How a nanobody sits on yciN, and what eighteen positions' worth of chemistry can teach: a swap-by-swap walkthroughEdit, with a better title: A nanobody on yciN, swap by swap. Please ignore the number in the line above, which was a slip and doesn't count anything here.

The target is protein yciN from Erwiniaceae (the stretch used may be one domain of it), and the binder is a nanobody, a single antibody domain that grips mainly with three loops, CDR1 to CDR3. Everything below, poses and outcomes alike, was computed rather than measured, so real experiments could disagree with any of it. Residues are numbered sequentially along each chain.

Target sequence: MSQQQAVNREHLLALAREMIVNHPDYFTGLSVDDVEQKGDVLVFRGNYYLDDQGLATAKSTTVFNVYKALAVNLSARYRLEK

Starting nanobody: QVQLVESGGGLVQAGGSLRLSCAASGSISSSNLMGWYRQAPGKQRELVAAIFSMGFALYADSVKGRFTISRDNAKNTVYLQMNSLKPGDTAVYYCNLQNLGPSYIENYWGQGTQVTVSS

Predicted complex (target, then binder):
Amino acid sequence: MSQQQAVNREHLLALAREMIVNHPDYFTGLSVDDVEQKGDVLVFRGNYYLDDQGLATAKSTTVFNVYKALAVNLSARYRLEK
Amino acid sequence: QVQLVESGGGLVQAGGSLRLSCAASGSISSSNLMGWYRQAPGKQRELVAAIFSMGFALYADSVKGRFTISRDNAKNTVYLQMNSLKPGDTAVYYCNLQNLGPSYIENYWGQGTQVTVSS
Repeated sequence: MSQQQAVNREHLLALAREMIVNHPDYFTGLSVDDVEQKGDVLVFRGNYYLDDQGLATAKSTTVFNVYKALAVNLSARYRLEK
Repeated sequence: QVQLVESGGGLVQAGGSLRLSCAASGSISSSNLMGWYRQAPGKQRELVAAIFSMGFALYADSVKGRFTISRDNAKNTVYLQMNSLKPGDTAVYYCNLQNLGPSYIENYWGQGTQVTVSS
């Protein structure tokens, strides 16, 4: 039986934060602030470390790659409950 | 080599709406950030809204609730729906694309499109 487990926002963010601190490219300050359900995919929000002109930095690339890994991994197993 | 083609700027009365489009072509990474930046005369260029290829959107505080960014990844096109326009939104709006590579960020700018909001 295949199913995505519905979890509340706080639980999902806790799961994401655990994955973040264990990620090989983790740096101090990397975290998530929120999550949205967009179709079958979870989209994580947080600080992308844009510069003061709003352009990406090396840390932004790391955040993007980590959030992509979170979305791929967690969307396979979980969905955000209403 | 990325080319950006902007459209949709113009003159509009305060309270009105405009929709900007920016189509990207060329060597576009699957990990990219597209967005709109604006510059008024005598001011620094500022982020208006940006959207990552995975769909996460960011907005400047000054446009939240009024502007909506979206993208069509199949067309590599980003849109900015601008509602409830104010004279303070008057600026040249630049499309931007950043390819987020493993060791570098490629940054491409459009030529800009004028948005003028009259009172």

In the starting model, the nanobody sat across a helix, a strand and a loop of the target. The helix offered Phe64, an exposed aromatic ring that met the binder's Ser31 (CDR1), Phe52 and Met54 (CDR2) and Leu100 (CDR3). Met54 also met the target's Lys68. Beside the helix, the binder's Phe56 (CDR2) lay against the target's Val43, Arg45 and Tyr48, and Phe52 shared Tyr48. On the loop, the binder's framework residues Tyr37, Leu47 and Trp109 covered the target's Gly54 and Leu55, with a hydrogen bond from the Tyr37 side chain to the backbone of Gly54. From CDR3, Gln98 rested on the target's Leu55 and hydrogen-bonded through its side chain to the backbone of Ala56, while Ile105 covered Ala56 and Thr57.

Each trial below is compared with the best design at that point, which I'll call the parent.

1. Gln98Tyr / the target: strongly unfavorable, as predicted, so the parent stayed. Gln98 is the CDR3 residue that combined contact with the target's Leu55 and a side-chain hydrogen bond to the backbone of Ala56. The model could not place the tyrosine variant reliably, so its new contacts can't be read. My inference is that tyrosine's larger ring fitted poorly where a slimmer amide had done both jobs.

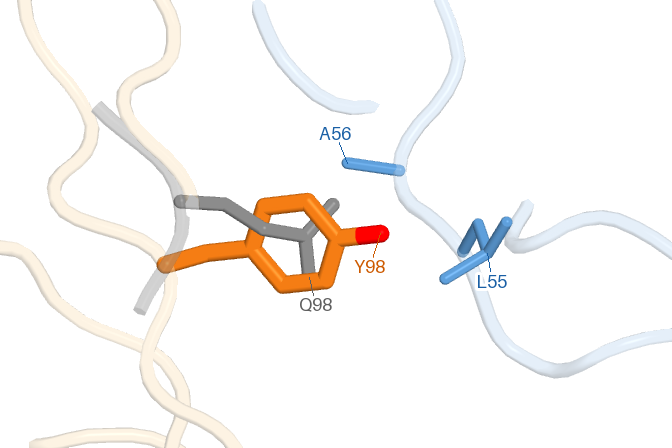
Close-up of Gln98Tyr, with the old side chain in gray, the new one in orange and the target's Leu55 and Ala56 in blue. Dashes in these pictures mark polar contacts in a single prediction; the description keeps to bonds found in a majority of the models.

2. For the Leu100Gln variant, predicted binding to the target probably deteriorated, and the parent was kept. Leu100, in the middle of CDR3, had rested on the target's Phe64. Glutamine's position was too uncertain to say what replaced that contact. A polar amide is likely a poor substitute for a greasy side chain against an aromatic ring.

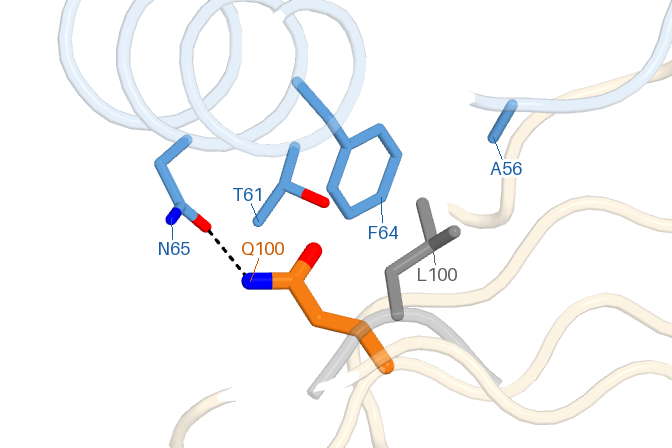
Close-up of Leu100Gln, with the target's Ala56, Thr61, Phe64 and Asn65.

3. On this prediction, Phe52His would make binding stronger, and the variant became the new parent. In CDR2, Phe52 had touched the target's Tyr48 and Phe64; His52 kept only Phe64. The neighbors shifted too. The binder's Leu33 and Phe56 now reached Phe64, and Phe56 also met the target's Tyr67, while Ser31 and Met54 let go of Phe64 and Phe56 let go of Arg45. Histidine is a smaller, more polar aromatic, which may have left room for Leu33 and Phe56 at the target's ring.

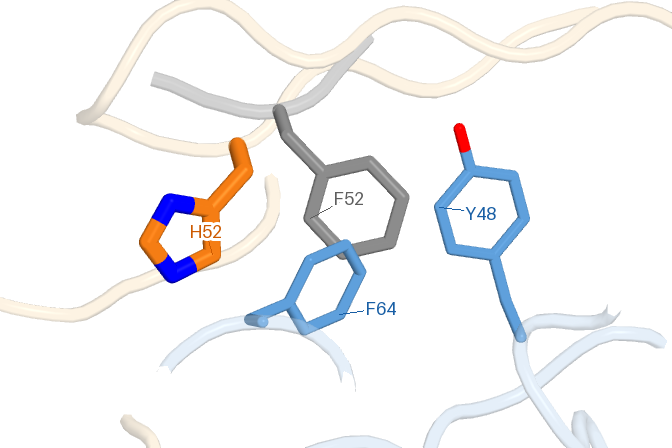
Close-up of Phe52His, with the target's Tyr48 and Phe64.

4. If I had to sum up Phe56Asn, Gly101Leu and Ile105Val together in a word, it'd be better, by prediction, and all three were carried into the new parent. Phe56 in CDR2 had been lying against the target's Val43, Phe64, Tyr67 and Lys68. Asn56 kept Val43 and Phe64 and added a side-chain hydrogen bond to the backbone of Phe44. In CDR3, Gly101 had only grazed the target's Thr61, whereas Leu101 formed a hydrogen bond to it through its own backbone. Val105 held the same neighbors as Ile105, Ala56 and Thr57. Elsewhere, the binder's Leu58 gained the target's Leu50 and Leu100 gained Thr61, while Gln98 lost its packing against Ala56. Asparagine's polarity may suit that exposed backbone, but the three swaps came together and can't be credited separately.

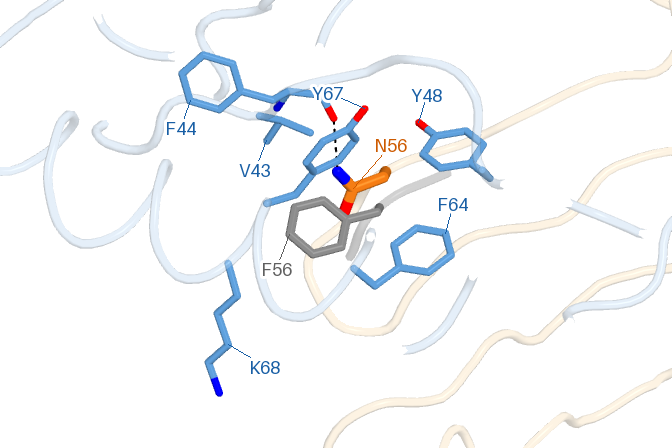
Close-up of Phe56Asn, with the target's Val43, Phe44, Tyr48, Phe64, Tyr67 and Lys68.

5. Our model estimated that Ser31Gly, Asn56Ser and Ser103Thr together greatly diminished binding, so the parent stayed. Asn56 had held the target's Val43 and Phe64 and the backbone of Phe44; Ser56 kept only a marginal brush with Phe64. Ser31 had lightly met the target's Phe64 and Asn65, and Ser103 had lightly met Ala58; both replacements lost even that. Serine's shorter side chain probably gave up much of asparagine's grip, though this trio doesn't isolate its share of the damage.

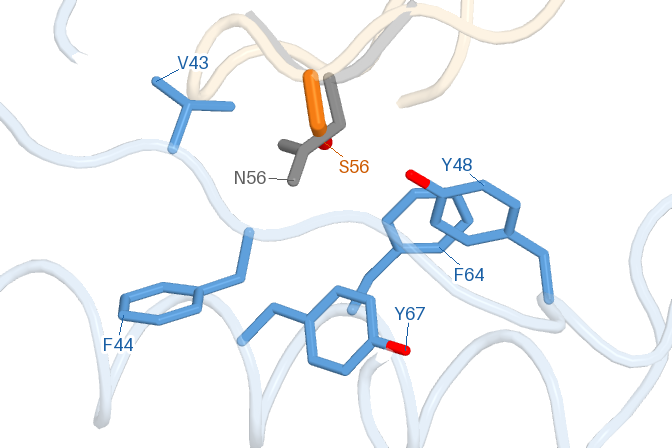
Close-up of Asn56Ser, with the target's Val43, Phe44, Tyr48, Phe64 and Tyr67.

6. The complex formed by the target and the binder bearing His52Trp, Leu58Val and Gln98Ile was likely much looser than with the parent, which stayed in place. In the parent, His52 met the target's Phe64, Leu58 lay against Tyr48 and Leu50, and Gln98 held Leu55 and the backbone of Ala56. None of the replacements could be placed with confidence. Isoleucine can't make glutamine's side-chain hydrogen bond, which may have hurt, but the blame can't be divided among the three.

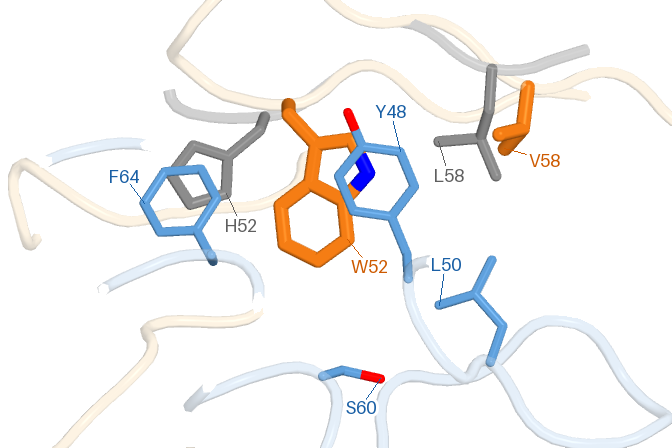
Close-up of His52Trp and Leu58Val, with the target's Tyr48, Leu50, Ser60 and Phe64.

7. Asn107Pro / the target: no real effect predicted, so the parent was retained. Asn107, near the end of CDR3, had only a marginal contact with the target's Leu55, and proline had no lasting contact at all. The simplest inference is that so slight a touch contributed little.

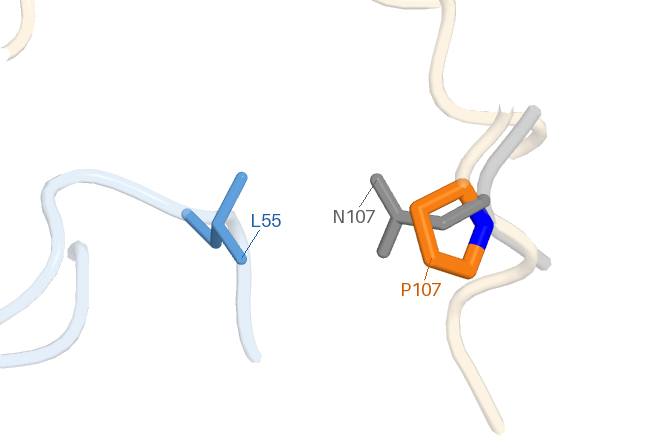
Close-up of Asn107Pro, with the target's Leu55.

8. For the Ser103Asp variant, predicted binding to the target probably persisted about unchanged, and the parent stayed. Both the old serine and the new aspartate, in CDR3, sat at the fringe of the target's Ala58. With so little contact either way, the added negative charge apparently had little to help or harm.

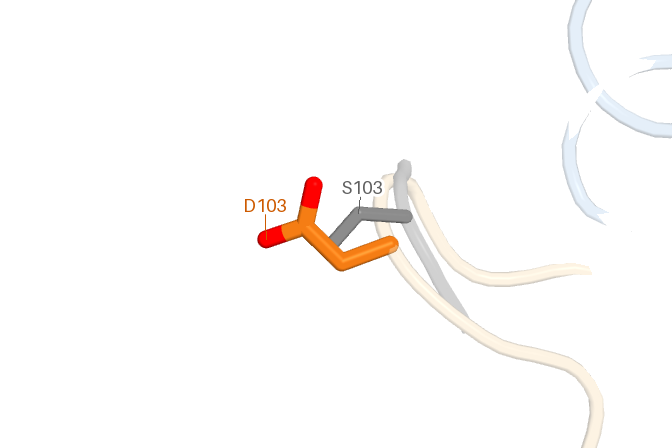
Close-up of Ser103Asp, with no target residue close enough to be drawn.

9. On this prediction, His52Phe would make binding much weaker, so the parent kept its histidine. This swap restored the original phenylalanine inside the newer design. Phe52 regained the target's Tyr48 alongside Phe64, and the binder's Ser31 and Met54 returned to Phe64. In exchange, the binder's Leu33 and Asn56 lost Phe64, and Leu58 lost the target's Leu50. The larger, greasier ring probably gained its own contacts at its neighbors' expense.

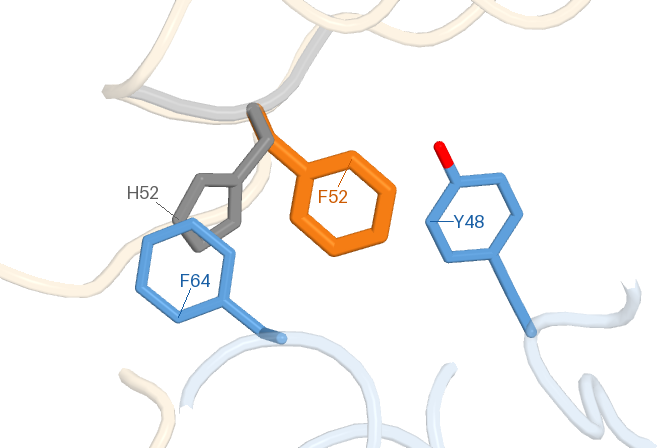
Close-up of His52Phe, with the target's Tyr48 and Phe64.

10. If I had to sum up Gln98Phe, Ser103Tyr and Asn107Glu together in a word, it'd be worse, and by a large predicted margin; the parent stayed. Gln98 had been the substantial contact, on the target's Leu55 and the backbone of Ala56, while Ser103 and Asn107 only skimmed Ala58 and Leu55. No replacement had a dependable position. Phenylalanine is bulky and can't form glutamine's side-chain hydrogen bond, a plausible part of the loss, but the trio hides each swap's share.

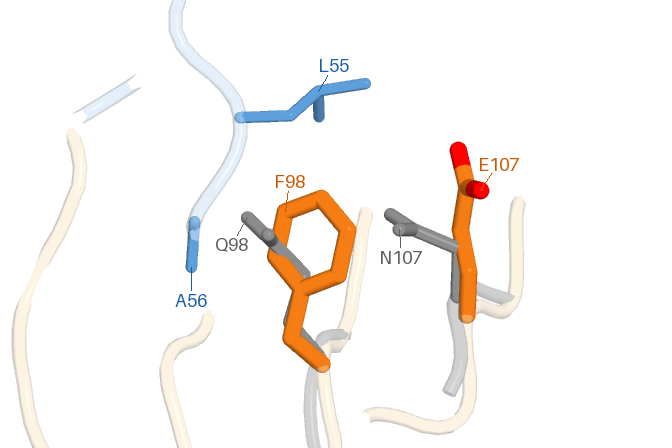
Close-up of Gln98Phe and Asn107Glu, the variant laid onto the earlier design's pose, with the target's Leu55 and Ala56.

11. Our model estimated that Asn107Asp diminished binding, and the parent stayed. The aspartate lost asparagine's faint contact with the target's Leu55. Proline had lost the same contact at no predicted cost, so the contacts don't explain this result. The new negative charge is a possible reason, no more than that.

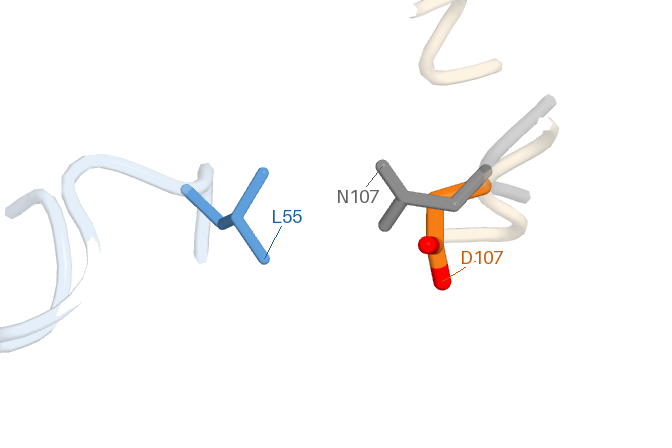
Close-up of Asn107Asp, with the target's Leu55.

12. The complex formed by the target and the binder bearing Asn56Tyr was likely much looser than with the parent, which was kept. Yet Tyr56 touched more of the target: Val43, Phe44, Phe64 and Tyr67, with a side-chain hydrogen bond to the backbone of Tyr67. It gave up asparagine's bond to the backbone of Phe44, and the binder's Leu58 came off the target's Leu50. Tyrosine's bulk may have cost more in fit than its extra contacts returned.

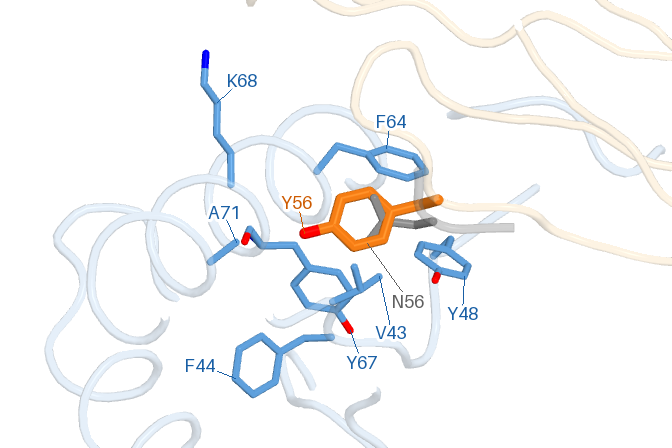
Close-up of Asn56Tyr, with the target's Val43, Phe44, Tyr48, Phe64, Tyr67, Lys68 and Ala71.

13. Pro102Lys / the target: about no effect, as predicted, and the parent stayed. Pro102 in CDR3 had only skirted the target's Thr61, and the lysine made no stable contact. The binder's Leu58 also lost the target's Leu50, without a clear predicted penalty. The position probably lies too far out for its side chain's charge to matter much.

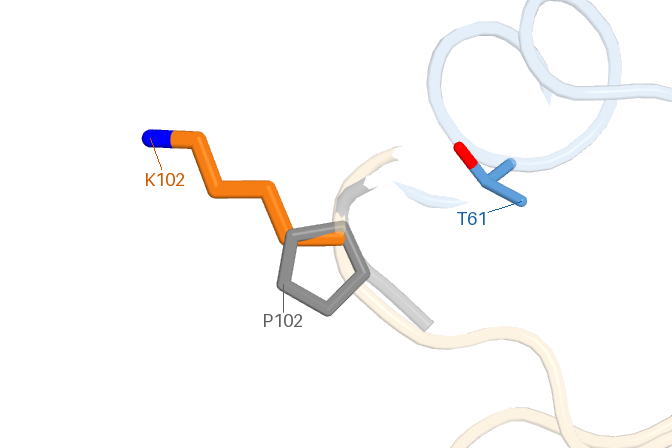
Close-up of Pro102Lys, with the target's Thr61.

14. For the Leu100Phe variant, predicted binding to the target probably deteriorated, so leucine stayed in the parent. Leu100 had met the target's Thr61 and Phe64. Phe100 kept both and added Ala56, but the binder's Val105 lost its own contact with Ala56. Phenylalanine is greasy enough for the spot, so its extra size is the likelier problem.

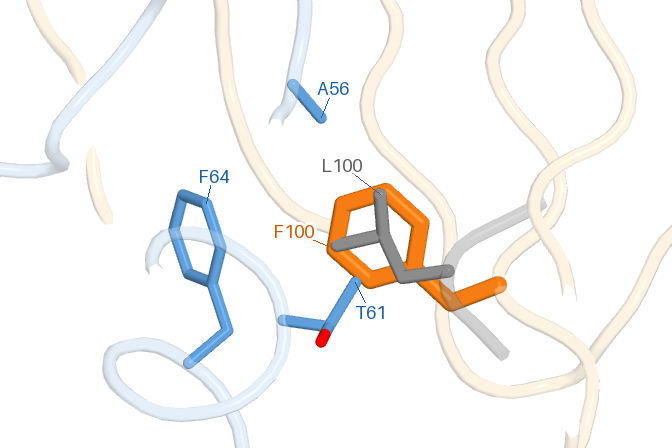
Close-up of Leu100Phe, with the target's Ala56, Thr61 and Phe64.

15. On this prediction, Ala57Pro would make binding weaker, and the parent stayed. Ala57 in CDR2 had only light contact with the target's Arg45 and Tyr48, which proline lost. Its neighbors changed as well: the binder's Asn56 came away from the target's Val43, and Leu58 from Leu50. Proline's rigid ring may have disturbed this stretch of the loop.

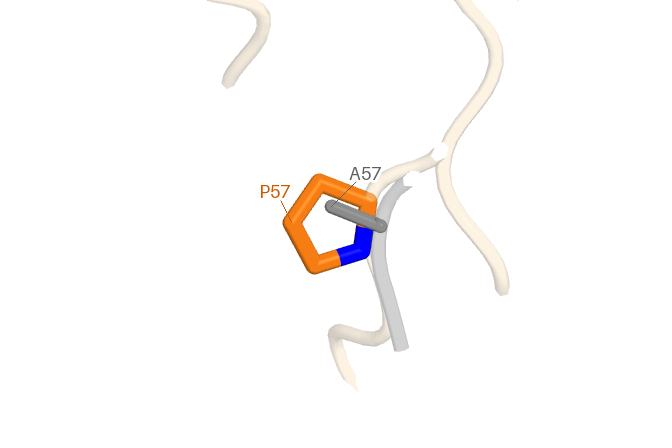
Close-up of Ala57Pro, with no target residue close enough to be drawn.

16. If I had to sum up Leu33Arg, Ala57Leu and Leu100Phe together in a word, it'd be worse, far worse by prediction, and the parent stayed. Leu33 in CDR1 had rested on the target's Phe64, Ala57 had lightly met Arg45 and Tyr48, and Leu100 had held Thr61 and Phe64. None of the new side chains could be located reliably. Leu100Phe had already looked unfavorable alone; a charged arginine in place of greasy Leu33 may have added to the loss, but that wasn't isolated.

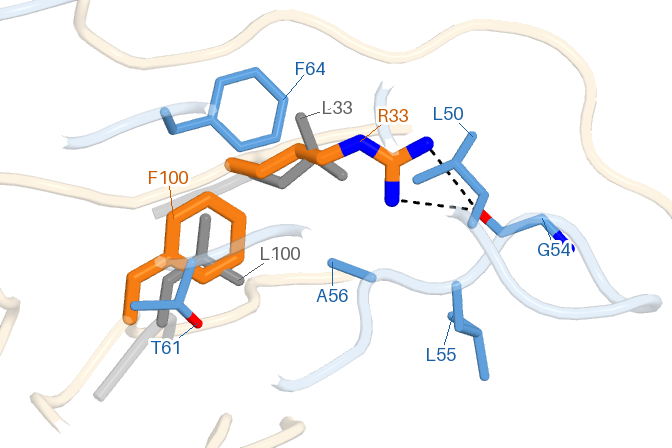
Close-up of Leu100Phe and Leu33Arg, with the target's Leu50, Gly54, Leu55, Ala56, Thr61 and Phe64.

17. Our model estimated that Tyr104Gly boosted binding, and the variant became the new parent. Neither the tyrosine nor the glycine, in CDR3, had a lasting contact with the target. The one recorded gain was elsewhere, where the binder's Asn56 now also met the target's Tyr48. That is too little to explain the improvement, so I'd leave the cause open.

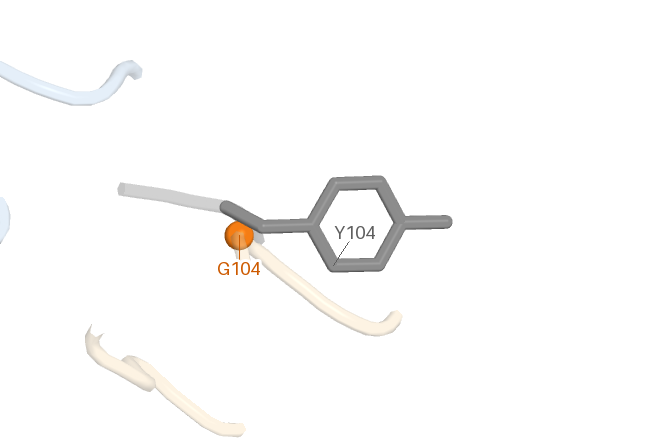
Close-up of Tyr104Gly, with no target residue close enough to be drawn.

18. The complex formed by the target and the binder bearing Ser30Gln was likely about the same as with the parent, which stayed. Ser30 in CDR1 had no lasting contact with the target, and the longer glutamine only just reached Lys68. A light polar touch at this edge probably adds little.

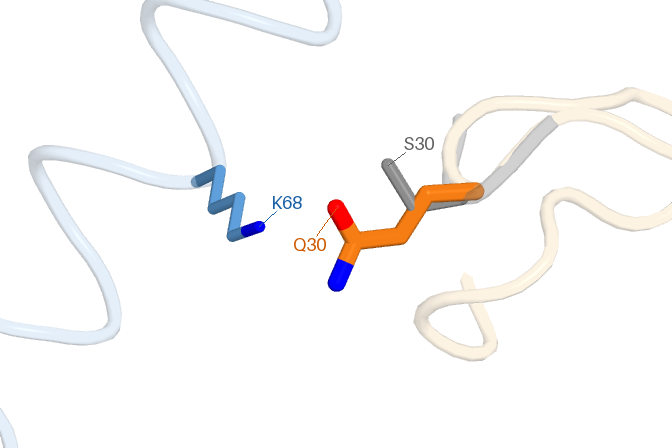
Close-up of Ser30Gln, with the target's Lys68.

The overall best was therefore the design from trial 17, carrying Phe52His, Phe56Asn, Gly101Leu, Tyr104Gly and Ile105Val. It was predicted to bind far better than the start, with a confidently modelled interface.

Final nanobody: QVQLVESGGGLVQAGGSLRLSCAASGSISSSNLMGWYRQAPGKQRELVAAIHSMGNALYADSVKGRFTISRDNAKNTVYLQMNSLKPGDTAVYYCNLQNLLPSGVENYWGQGTQVTVSS

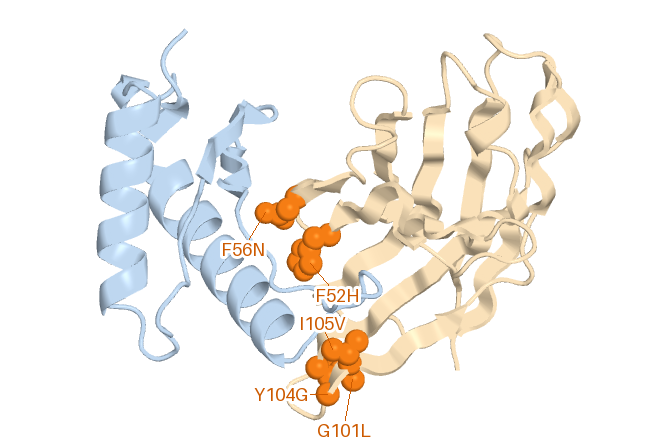
The whole final complex, with the target in pale blue, the binder in pale orange and the side chains that differ from the start as orange spheres.

What does this target want from a binder? The predictions favor shared coverage of the target's Phe64: greasy, mid-sized leucines at binder positions 33 and 100, and histidine at 52. At 100, both polar glutamine and larger phenylalanine looked worse. At 52, phenylalanine lost to histidine in both directions; tryptophan was only tried within a losing group.

Position 56 favored asparagine, which reaches the target's Val43, Tyr48 and Phe64 and the backbone of Phe44. Tyrosine was much worse there despite more contacts, while serine's failure and phenylalanine's replacement came in groups. At 98, keep glutamine for the target's Leu55 and the backbone of Ala56: tyrosine alone was much worse, and groups with isoleucine or phenylalanine also failed.

Some of the interface was never tested. The framework's Tyr37, Leu47 and Trp109 cover the target's Gly54 and Leu55, and the backbone of the binder's Gly55 hydrogen-bonds to the target's Lys38; I'd leave these alone. Leu101 and Val105 came in with a winning group, so their own worth is unproven.

At the rim, positions 30, 102 and 103 tolerated the single swaps tried. Position 107 accepted proline but not aspartate, so avoid a negative charge there. Avoid proline at 57, and favor glycine over tyrosine at 104, even though the contacts don't say why. Above all, don't judge a swap by its contact count: several larger side chains touched more of the target and were still predicted to bind less well.